Interviewer: The site on this thioredoxin family protein from Flavobacteriaceae mixes greasy side chains, charges and exposed backbone. How can a nanobody cover the greasy parts while still giving the polar groups partners?

The target is: MTPKIIQTEEEYKEVIENNDSVLIYFGTQSCGVSESMEEKVYGLIEEKFPKIKFFYVNINFSPKITATYNAFSEPTVLVYFSGKEYVRKSRHFGLFELENAIERIYNIFY

The starting nanobody is: QVQLVESGGGLVQVGGSLRLSCVVSGSIDTIGALGWYRQAPGKRREMVADIKYRGNTNYAGSVKGRFTISRDNAKKTSYLQMNNVKPEDTGVYYCRLLLLDDYWGQGTQVTVSS

Predicted starting complex, target first:
Amino acid sequence: MTPKIIQTEEEYKEVIENNDSVLIYFGTQSCGVSESMEEKVYGLIEEKFPKIKFFYVNINFSPKITATYNAFSEPTVLVYFSGKEYVRKSRHFGLFELENAIERIYNIFY
Amino acid sequence: QVQLVESGGGLVQVGGSLRLSCVVSGSIDTIGALGWYRQAPGKRREMVADIKYRGNTNYAGSVKGRFTISRDNAKKTSYLQMNNVKPEDTGVYYCRLLLLDDYWGQGTQVTVSS
């Protein structure tokens, strides 16, 4: 898994405007942690929602992005369709809960 | 505050053409599926066509090849082009937006006469 990393607000805006659908994962990346929520979310997207582009924001390295998008809780997952936020899950959410929320929008968008 | 407003209904001769429009207004994104349904007197409302935001379409078998659904996302509008209309196409046509909730228009009458 090699997620693309967003570091600046300009990059963030460009990513959500230039892609039909995007998932942004906010976390404090821990290299080598198997079965992390980040890995599970990436696997879900790869398997069921392949048209969604996956990006990562490190909360500690990009505090301006975190503040601008109100993503203070770790982890936070934001999903955009056509440049607008439609799914937001933070802290304690199940993978099934996330899957259901994404699937509802994905299936009427695509 | 969300409204779906249909227009373009009316009287059309068998074999003729008619174009229906549905404009979505209010504080809502229209990334959902837009659809057209119809109801003839004494019958259930039935799906005619729908179109997803990215353009994938579905049609009822009875209208396939004769009707074309399209959408203009910038104008929050869907269109139903009805060609080669038949008497069985007579009914009230309703616009639908399926997003997180269902939204319906009030309907526009289409009457096919010989």
């Amino acid at each position: 898994m090699t997620p693309k990393i967003i570091q600046t607000e300009e990059e963030y805006k460009e990513v959500i405007e230039n892609n039909d659908s995007v998932l942004i994962y906010f976390g404090t990346q821990s290299c080598g942690v198997s079965e992390s929520m980040e890995e599970k979310v990436y696997g879900l997207i790869e398997e069921k929602f392949p048209k969604i582009k996956f990006f990562y924001v490190n909360i500690n390295f990009s505090p301006k992005i975190t503040a601008t998008y109100n993503a203070f809780s770790e982890p936070t997952v934001l999903v955009y369709f056509s440049g607008k936020e439609y799914v937001r899950k933070s802290r304690h959410f199940g993978l099934f809960e996330l899957e259901n929320a994404i699937e509802r929008i994905y299936n009427i968008f695509y | 505050q969300v409204q779906l407003v249909e227009s373009g209904g009316g009287l059309v001769q068998v074999g003729g053409s008619l174009r229906l429009s549905c404009v979505v207004s209010g504080s809502i994104d229209t990334i959902g599926a837009l659809g057209w349904y119809r109801q003839a007197p004494g019958k259930r409302r039935e799906m005619v066509a729908d179109i997803k935001y990215r353009g994938n379409t579905n049609y009822a078998g009875s209208v396939k090849g004769r009707f074309t659904i399209s959408r203009d996302n910038a104008k929050k509008t869907s269109y139903l082009q009805m060609n080669n209309v038949k008497p069985e196409d007579t009914g009230v046509y309703y616009c639908r937006l399926l997003l997180l909730d269902d939204y319906w228009g009030q309907g526009t009458q289409v009457t096919v006469s010989s």

Designer: Every structure and binding effect here, however plausible, is computed rather than measured. Numbering is sequential along each chain, not an antibody scheme. The site centres on the target's last helix, with Arg104, Ile105, Asn107, Ile108 and Phe109, followed by the terminal Tyr110. Nearby are its loop residues Asp20 and Ser82 and strand residues Lys84 and Tyr86. The nanobody's CDR1 reaches Lys84, Tyr86 and Phe109, CDR2 surrounds the end of the helix, and CDR3 meets Arg104 and Ile105.

Interviewer: What does Ala33Leu/Lys52Thr, in CDR1 and CDR2, do?

Designer: Predicted binding is improved, and this becomes the working design. Ala33 only grazes the target's Ile108, whereas leucine rests against it. Lys52 hydrogen-bonds to the backbone of Asn107; the shorter threonine bonds to that of Phe109 and stays against Tyr110. The binder's Thr30 and Leu99 also gain hydrogen bonds, while Asp29 and Ile31 lose some contact. Better hydrophobic cover and a well-placed hydroxyl may both help, but their shares can't be separated.

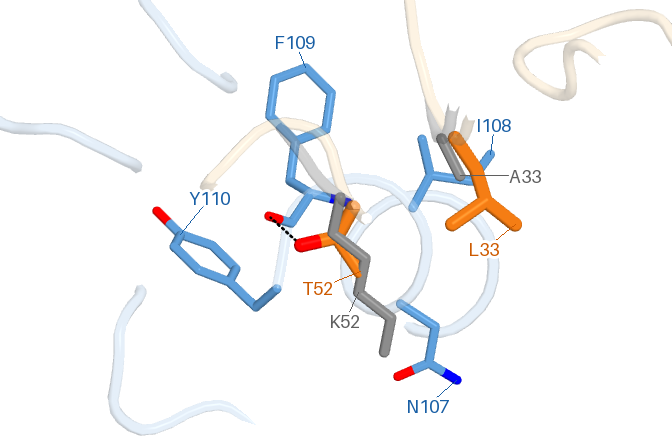
Ala33Leu/Lys52Thr beside the target's Asn107, Ile108, Phe109 and Tyr110, with old side chains gray, new ones orange and target residues blue. Only one of the repeated predictions is pictured each time, with dashes for its possible hydrogen bonds; the text goes by what most predictions agree on, which may be fewer bonds.

Interviewer: And Gly32Tyr, in CDR1?

Designer: Predicted binding is greatly reduced. Gly32 lies just within reach of the target's Ile108, and with tyrosine there the complex has no reliable predicted arrangement, so no contacts can explain the loss.

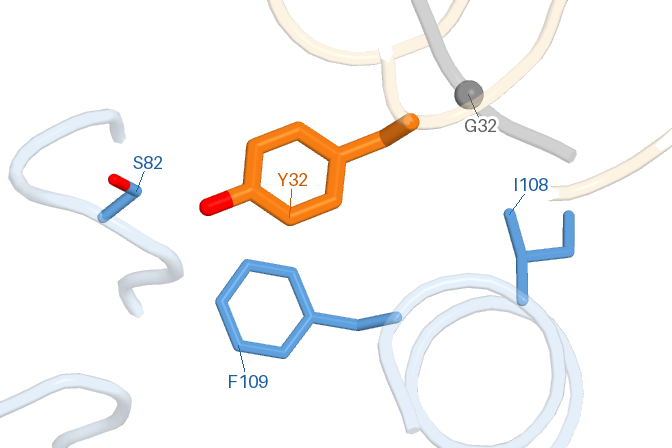
Gly32Tyr with the target's Ser82, Ile108 and Phe109.

Interviewer: What about Thr30Gly/Thr52Ser, which shrinks both threonines?

Designer: The pair reduces predicted binding. Glycine gives up Thr30's hydrogen bonds to the target's Lys84 and Tyr86, and Ser52 bonds to the backbone of Tyr110 instead of Phe109. The binder's Asp29 and Ile31 recover contacts, but Leu99 loses its hold on Tyr86 and Arg104. Either mutation could be responsible.

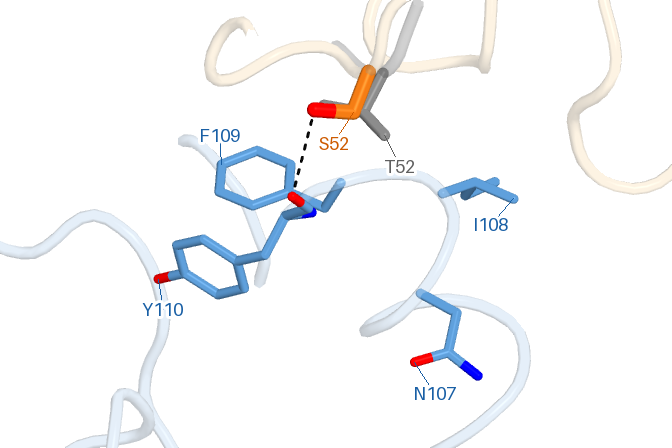
Thr52Ser near the target's Asn107, Ile108, Phe109 and Tyr110.

Interviewer: How does Gly32Trp fare?

Designer: Predicted binding is reduced. Like glycine, tryptophan hardly reaches the target's Ile108, and although the binder's Ile31 and Thr52 gain contacts, these bring no net benefit. Since the smaller tyrosine does more harm, bulk alone isn't the explanation. Perhaps the loop needs a backbone shape that glycine adopts easily.

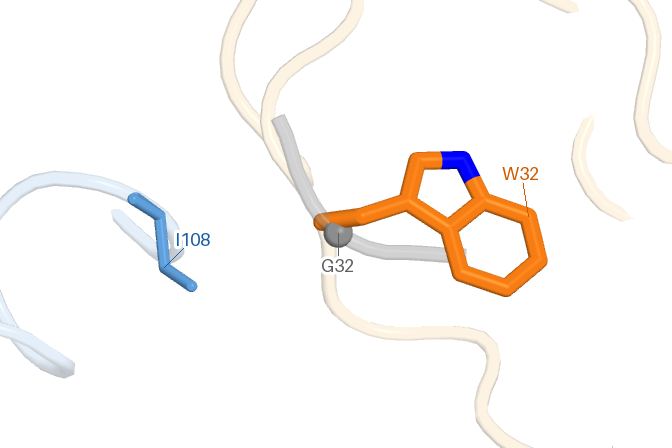
Gly32Trp beside the target's Ile108.

Interviewer: What comes of Thr30Asp/Asn56Thr, in CDR1 and CDR2?

Designer: Predicted binding is essentially unchanged, so the working design stays. Aspartate loses Thr30's hydrogen bonds and forms no lasting salt bridge with the target's Lys84. Thr56 keeps Asn56's bond to the Tyr110 backbone. The binder's Asp29 and Ile31 gain contacts as Leu98 and Leu99 lose some, so the changes may cancel.

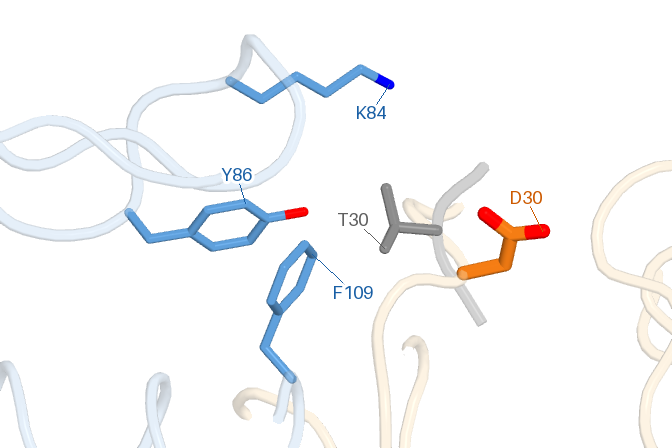
Thr30Asp with the target's Lys84, Tyr86 and Phe109.

Interviewer: In CDR3, what about Leu100Tyr/Asp101Val?

Designer: This design has reduced predicted binding. Tyr100 keeps leucine's backbone hydrogen bond to the target's Arg104 and adds contact with Tyr86, while residue 101 only brushes Arg104 before and after. Removing a negative charge near that arginine might cost something, but the contacts don't account for the result.

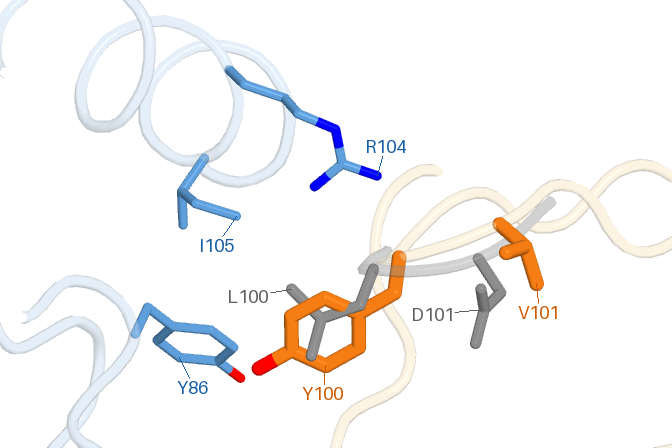
Leu100Tyr/Asp101Val near the target's Tyr86, Arg104 and Ile105.

Interviewer: What happens with Arg54Phe, in CDR2?

Designer: It improves predicted binding and joins Leu33 and Thr52 in the working design. Arginine's salt bridge with the target's Asp20 and hydrogen bond to Ser82 disappear. Phenylalanine lies against Asp20, Phe109 and Tyr110 and keeps the backbone-to-backbone bond with Phe109, and the binder's Thr52 now touches Phe109 too. A rigid ring among aromatic neighbours seems worth more than a salt bridge that must compete with water.

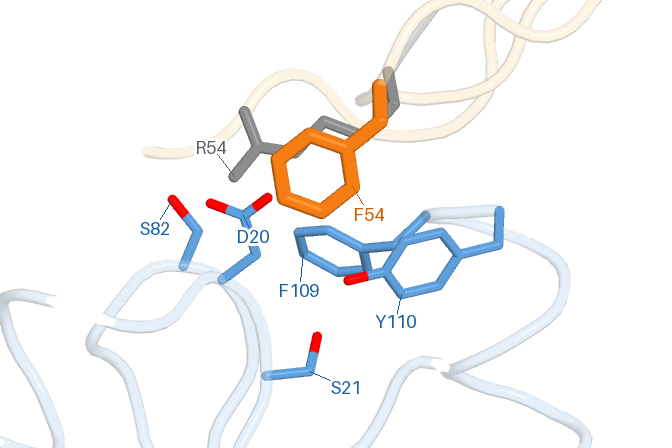
Arg54Phe among the target's Asp20, Ser21, Ser82, Phe109 and Tyr110.

Interviewer: And Thr52Phe/Phe54His, both in that loop?

Designer: Predicted binding is sharply reduced. No trustworthy placement of the nanobody emerges, so the new contacts are unknown. The design removes the hydroxyl that bonds to the target's Phe109 backbone and puts a smaller, more polar ring at 54; either might disturb the fit.

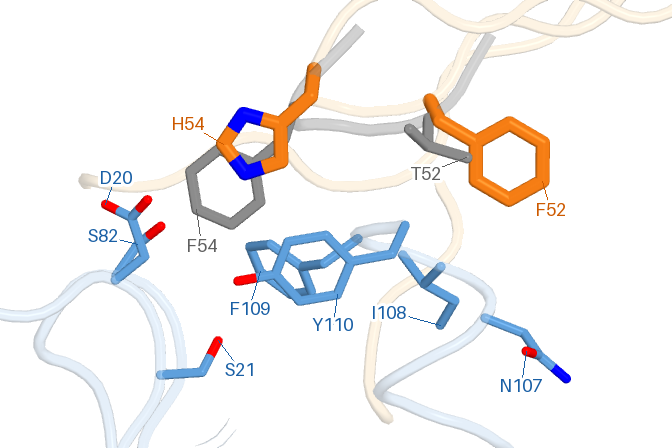
Thr52Phe/Phe54His with the target's Asp20, Ser21, Ser82 and Asn107 through Tyr110.

Interviewer: Between those positions, what does Tyr53Asn do?

Designer: It reduces predicted binding. Tyr53 lies against the target's Ser82 and Phe109, hydrogen-bonds to Ser82, and pairs its backbone with that of Ile108. Asparagine keeps the backbone bond and touches Phe109 but loses Ser82, probably because it is too short to span the gap.

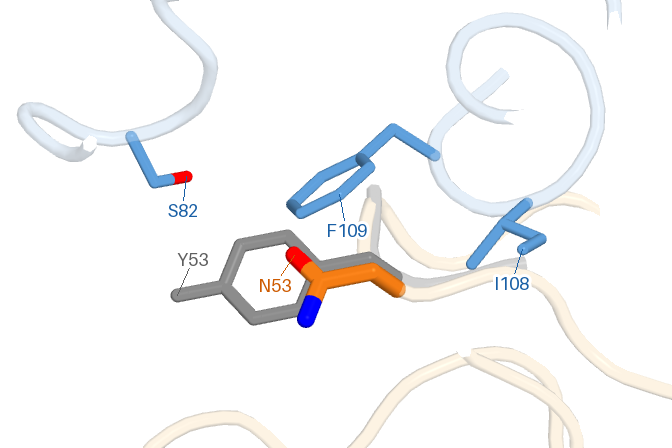
Tyr53Asn beside the target's Ser82, Ile108 and Phe109.

Interviewer: And the longer side chain of Tyr53Arg?

Designer: Here predicted binding is greatly reduced. Arginine likewise retains the target's Ile108 and Phe109 and misses Ser82, and the binder's Thr52 loses its side-on contact with Phe109. Length alone evidently isn't enough. Tyrosine's ring probably both covers the surface and aims the hydroxyl, which a flexible, charged chain does poorly.

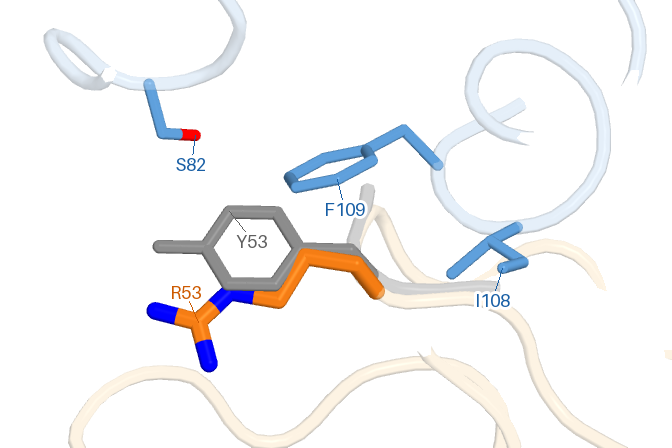
Tyr53Arg beside the target's Ser82, Ile108 and Phe109.

Interviewer: What about Phe54Leu?

Designer: Predicted binding is reduced by a wide margin. Leucine keeps the backbone bond to the target's Phe109 and still touches Tyr110, but no longer lies against Asp20 or Phe109. The binder's Thr52 picks up Ile108 without making good the loss. Greasiness alone seems insufficient at 54, where the ring's breadth probably matters.

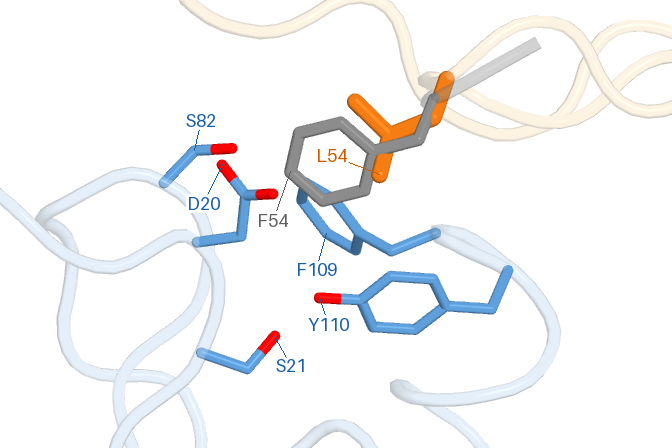
Phe54Leu among the target's Asp20, Ser21, Ser82, Phe109 and Tyr110.

Interviewer: Back in CDR1, how does Gly32Asn/Leu33Ile do?

Designer: There is a large reduction in predicted binding. Both original residues face the target's Ile108, but the mutated complex is too uncertain to read. Losing glycine may again matter, as may isoleucine's branching close to the backbone, and this design can't distinguish them.

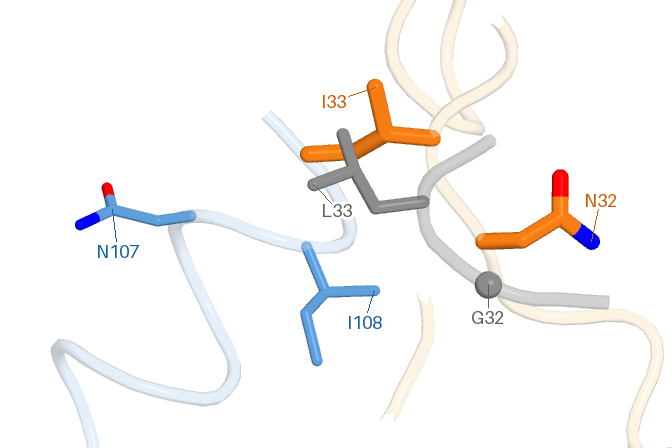
Gly32Asn/Leu33Ile near the target's Asn107 and Ile108.

Interviewer: And Thr52Ser/Leu98Glu, in CDR2 and CDR3?

Designer: Together they reduce predicted binding. Serine preserves threonine's contacts with the target's Phe109 and Tyr110, including the hydrogen bond. Leu98 nestles against Ile108, whereas glutamate scarcely meets it. A charge in place of that hydrophobic partner is the likelier cause, though serine isn't examined alone.

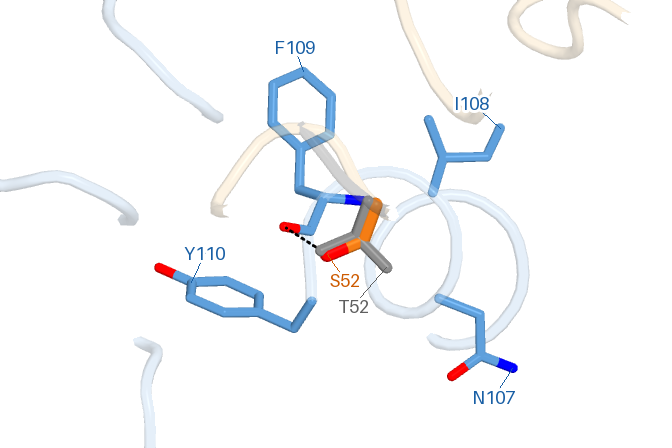
Thr52Ser with the target's Asn107, Ile108, Phe109 and Tyr110.

Interviewer: What does Gly32Ala/Phe54Leu give?

Designer: Strongly reduced predicted binding. Alanine, like glycine, only skims the target's Ile108. Leu54 touches Phe109 and Tyr110 this time but misses Asp20. The binder's Thr30 and Thr52 lose Phe109, while Asp29 and Ile31 gain contacts. Phe54Leu causes a large drop by itself, so this says little about alanine.

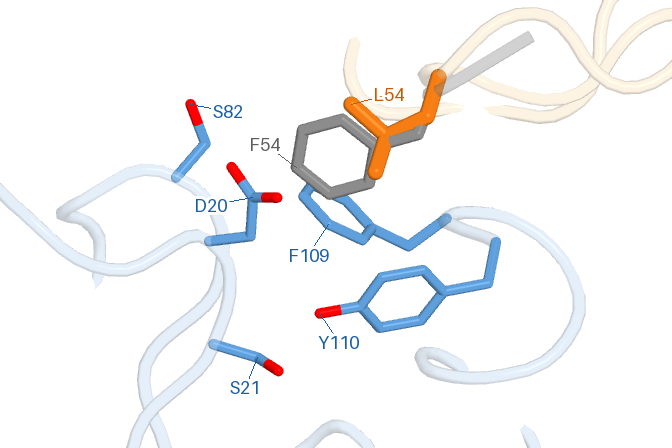
Phe54Leu with the target's Asp20, Ser21, Ser82, Phe109 and Tyr110.

Interviewer: How about Thr52Leu?

Designer: Predicted binding is heavily reduced. Leucine touches the target's Ile108 and Tyr110 but has no hydroxyl for the Phe109 backbone. The binder's Leu33 and Leu98 both lose Ile108, and Leu99 loses its bond to Arg104. I infer that the larger side chain leaves a backbone group unpartnered and unseats the neighbouring loops.

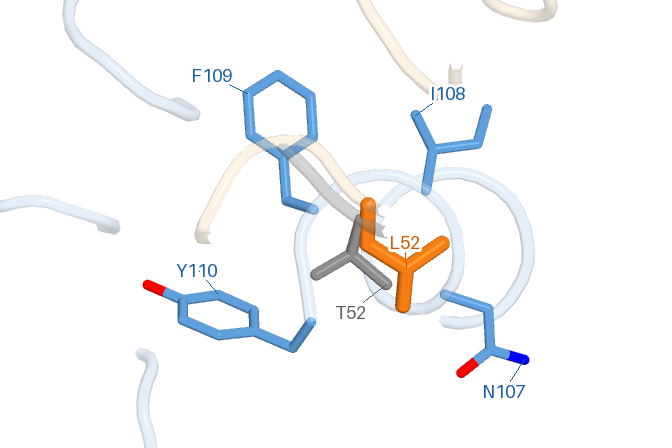
Thr52Leu beside the target's Asn107, Ile108, Phe109 and Tyr110.

Interviewer: What is the effect of Thr30Met/Phe54Tyr?

Designer: It leaves predicted binding reduced. Met30 touches the target's Lys84 and Phe109 but lacks threonine's hydrogen bond to Lys84. Tyr54 reproduces phenylalanine's contacts, and the binder's Thr52 adds Ile108. The lost bond or the extra hydroxyl near Asp20 might be unfavorable, but the contacts don't settle which.

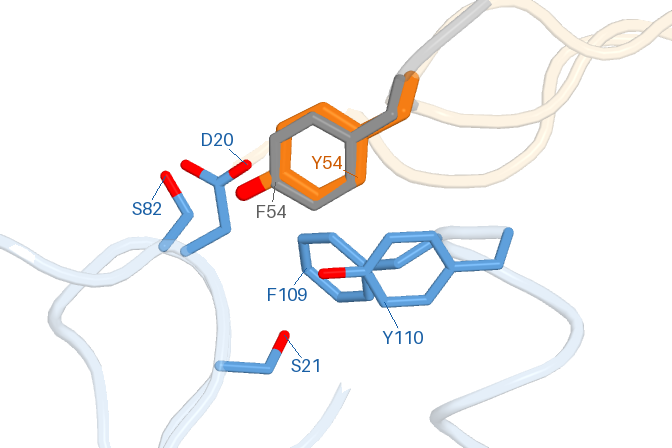
Phe54Tyr among the target's Asp20, Ser21, Ser82, Phe109 and Tyr110.

Interviewer: And Leu33Met?

Designer: Predicted binding stays about the same, and the working design keeps leucine. Methionine rests against the target's Ile108 just as leucine does. The binder's Thr52 gains contact there while Leu99 loses its bond to Arg104. Either of these hydrophobic chains seems able to cover Ile108.

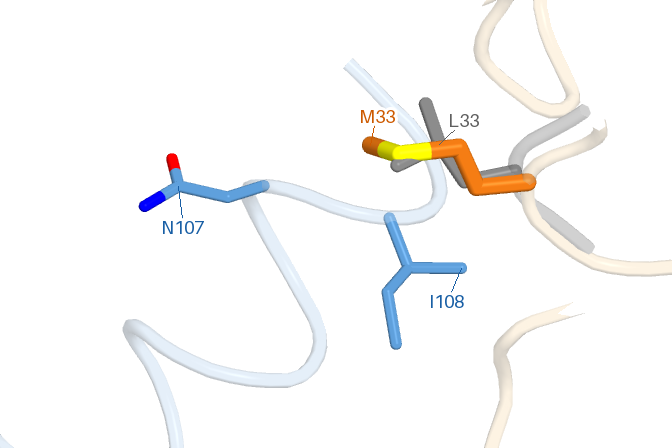
Leu33Met near the target's Asn107 and Ile108.

Interviewer: What about Thr30Ile?

Designer: It leaves predicted binding practically unchanged and isn't carried forward. Isoleucine keeps the contact with the target's Phe109 and leans against Lys84 instead of hydrogen-bonding to it. The binder's Leu99 again loses its bond to Arg104. Neither bond looks essential, perhaps because nonpolar contact compensates.

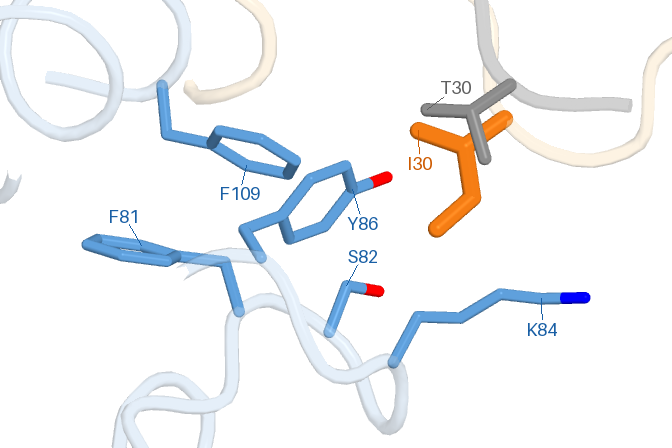
Thr30Ile with the target's Phe81, Ser82, Lys84, Tyr86 and Phe109.

Interviewer: Which design comes out best overall?

Designer: The one carrying Ala33Leu/Lys52Thr/Arg54Phe. Its predicted binding is greatly improved over the start, although confidence in the modelled interface is only moderate.

Its sequence is: QVQLVESGGGLVQVGGSLRLSCVVSGSIDTIGLLGWYRQAPGKRREMVADITYFGNTNYAGSVKGRFTISRDNAKKTSYLQMNNVKPEDTGVYYCRLLLLDDYWGQGTQVTVSS

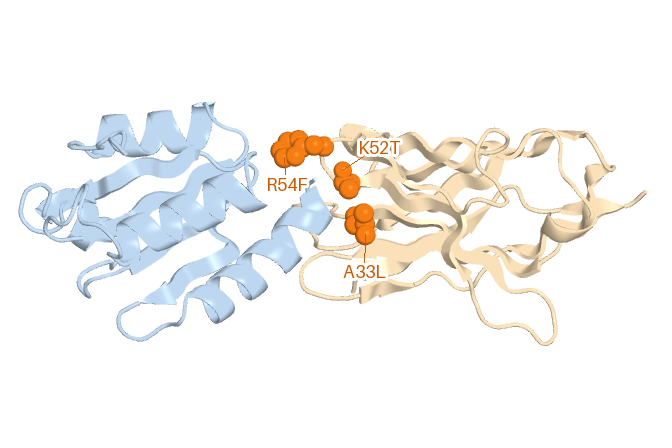
The whole final complex, with the target pale blue, the binder pale orange and side chains that differ from the start as orange spheres.

Interviewer: So what does this target want from a binder?

Designer: The predictions favor hydrophobic cover for its Ile108, Phe109 and Tyr110, with hydrogen bonds to the exposed backbone there. The binder's CDR2 carries much of this. It does best with a small hydroxyl-bearing threonine at 52, tyrosine at 53 to bridge Ser82 and Phe109, and phenylalanine at 54. A polar residue at 56, asparagine or apparently threonine, bonds to the Tyr110 backbone. Leucine or methionine at 33 and leucine at 98 cover Ile108. At the edges, the binder's Asp29 pairs with Lys84, Leu99 meets Tyr86 and Arg104, and position 30 accepts threonine or isoleucine.

The predictions argue against a bulky hydrophobic residue at 52, asparagine or arginine at 53, leucine or arginine at 54, and large rings in place of Gly32. Less certainly, they also disfavor a charge at 98.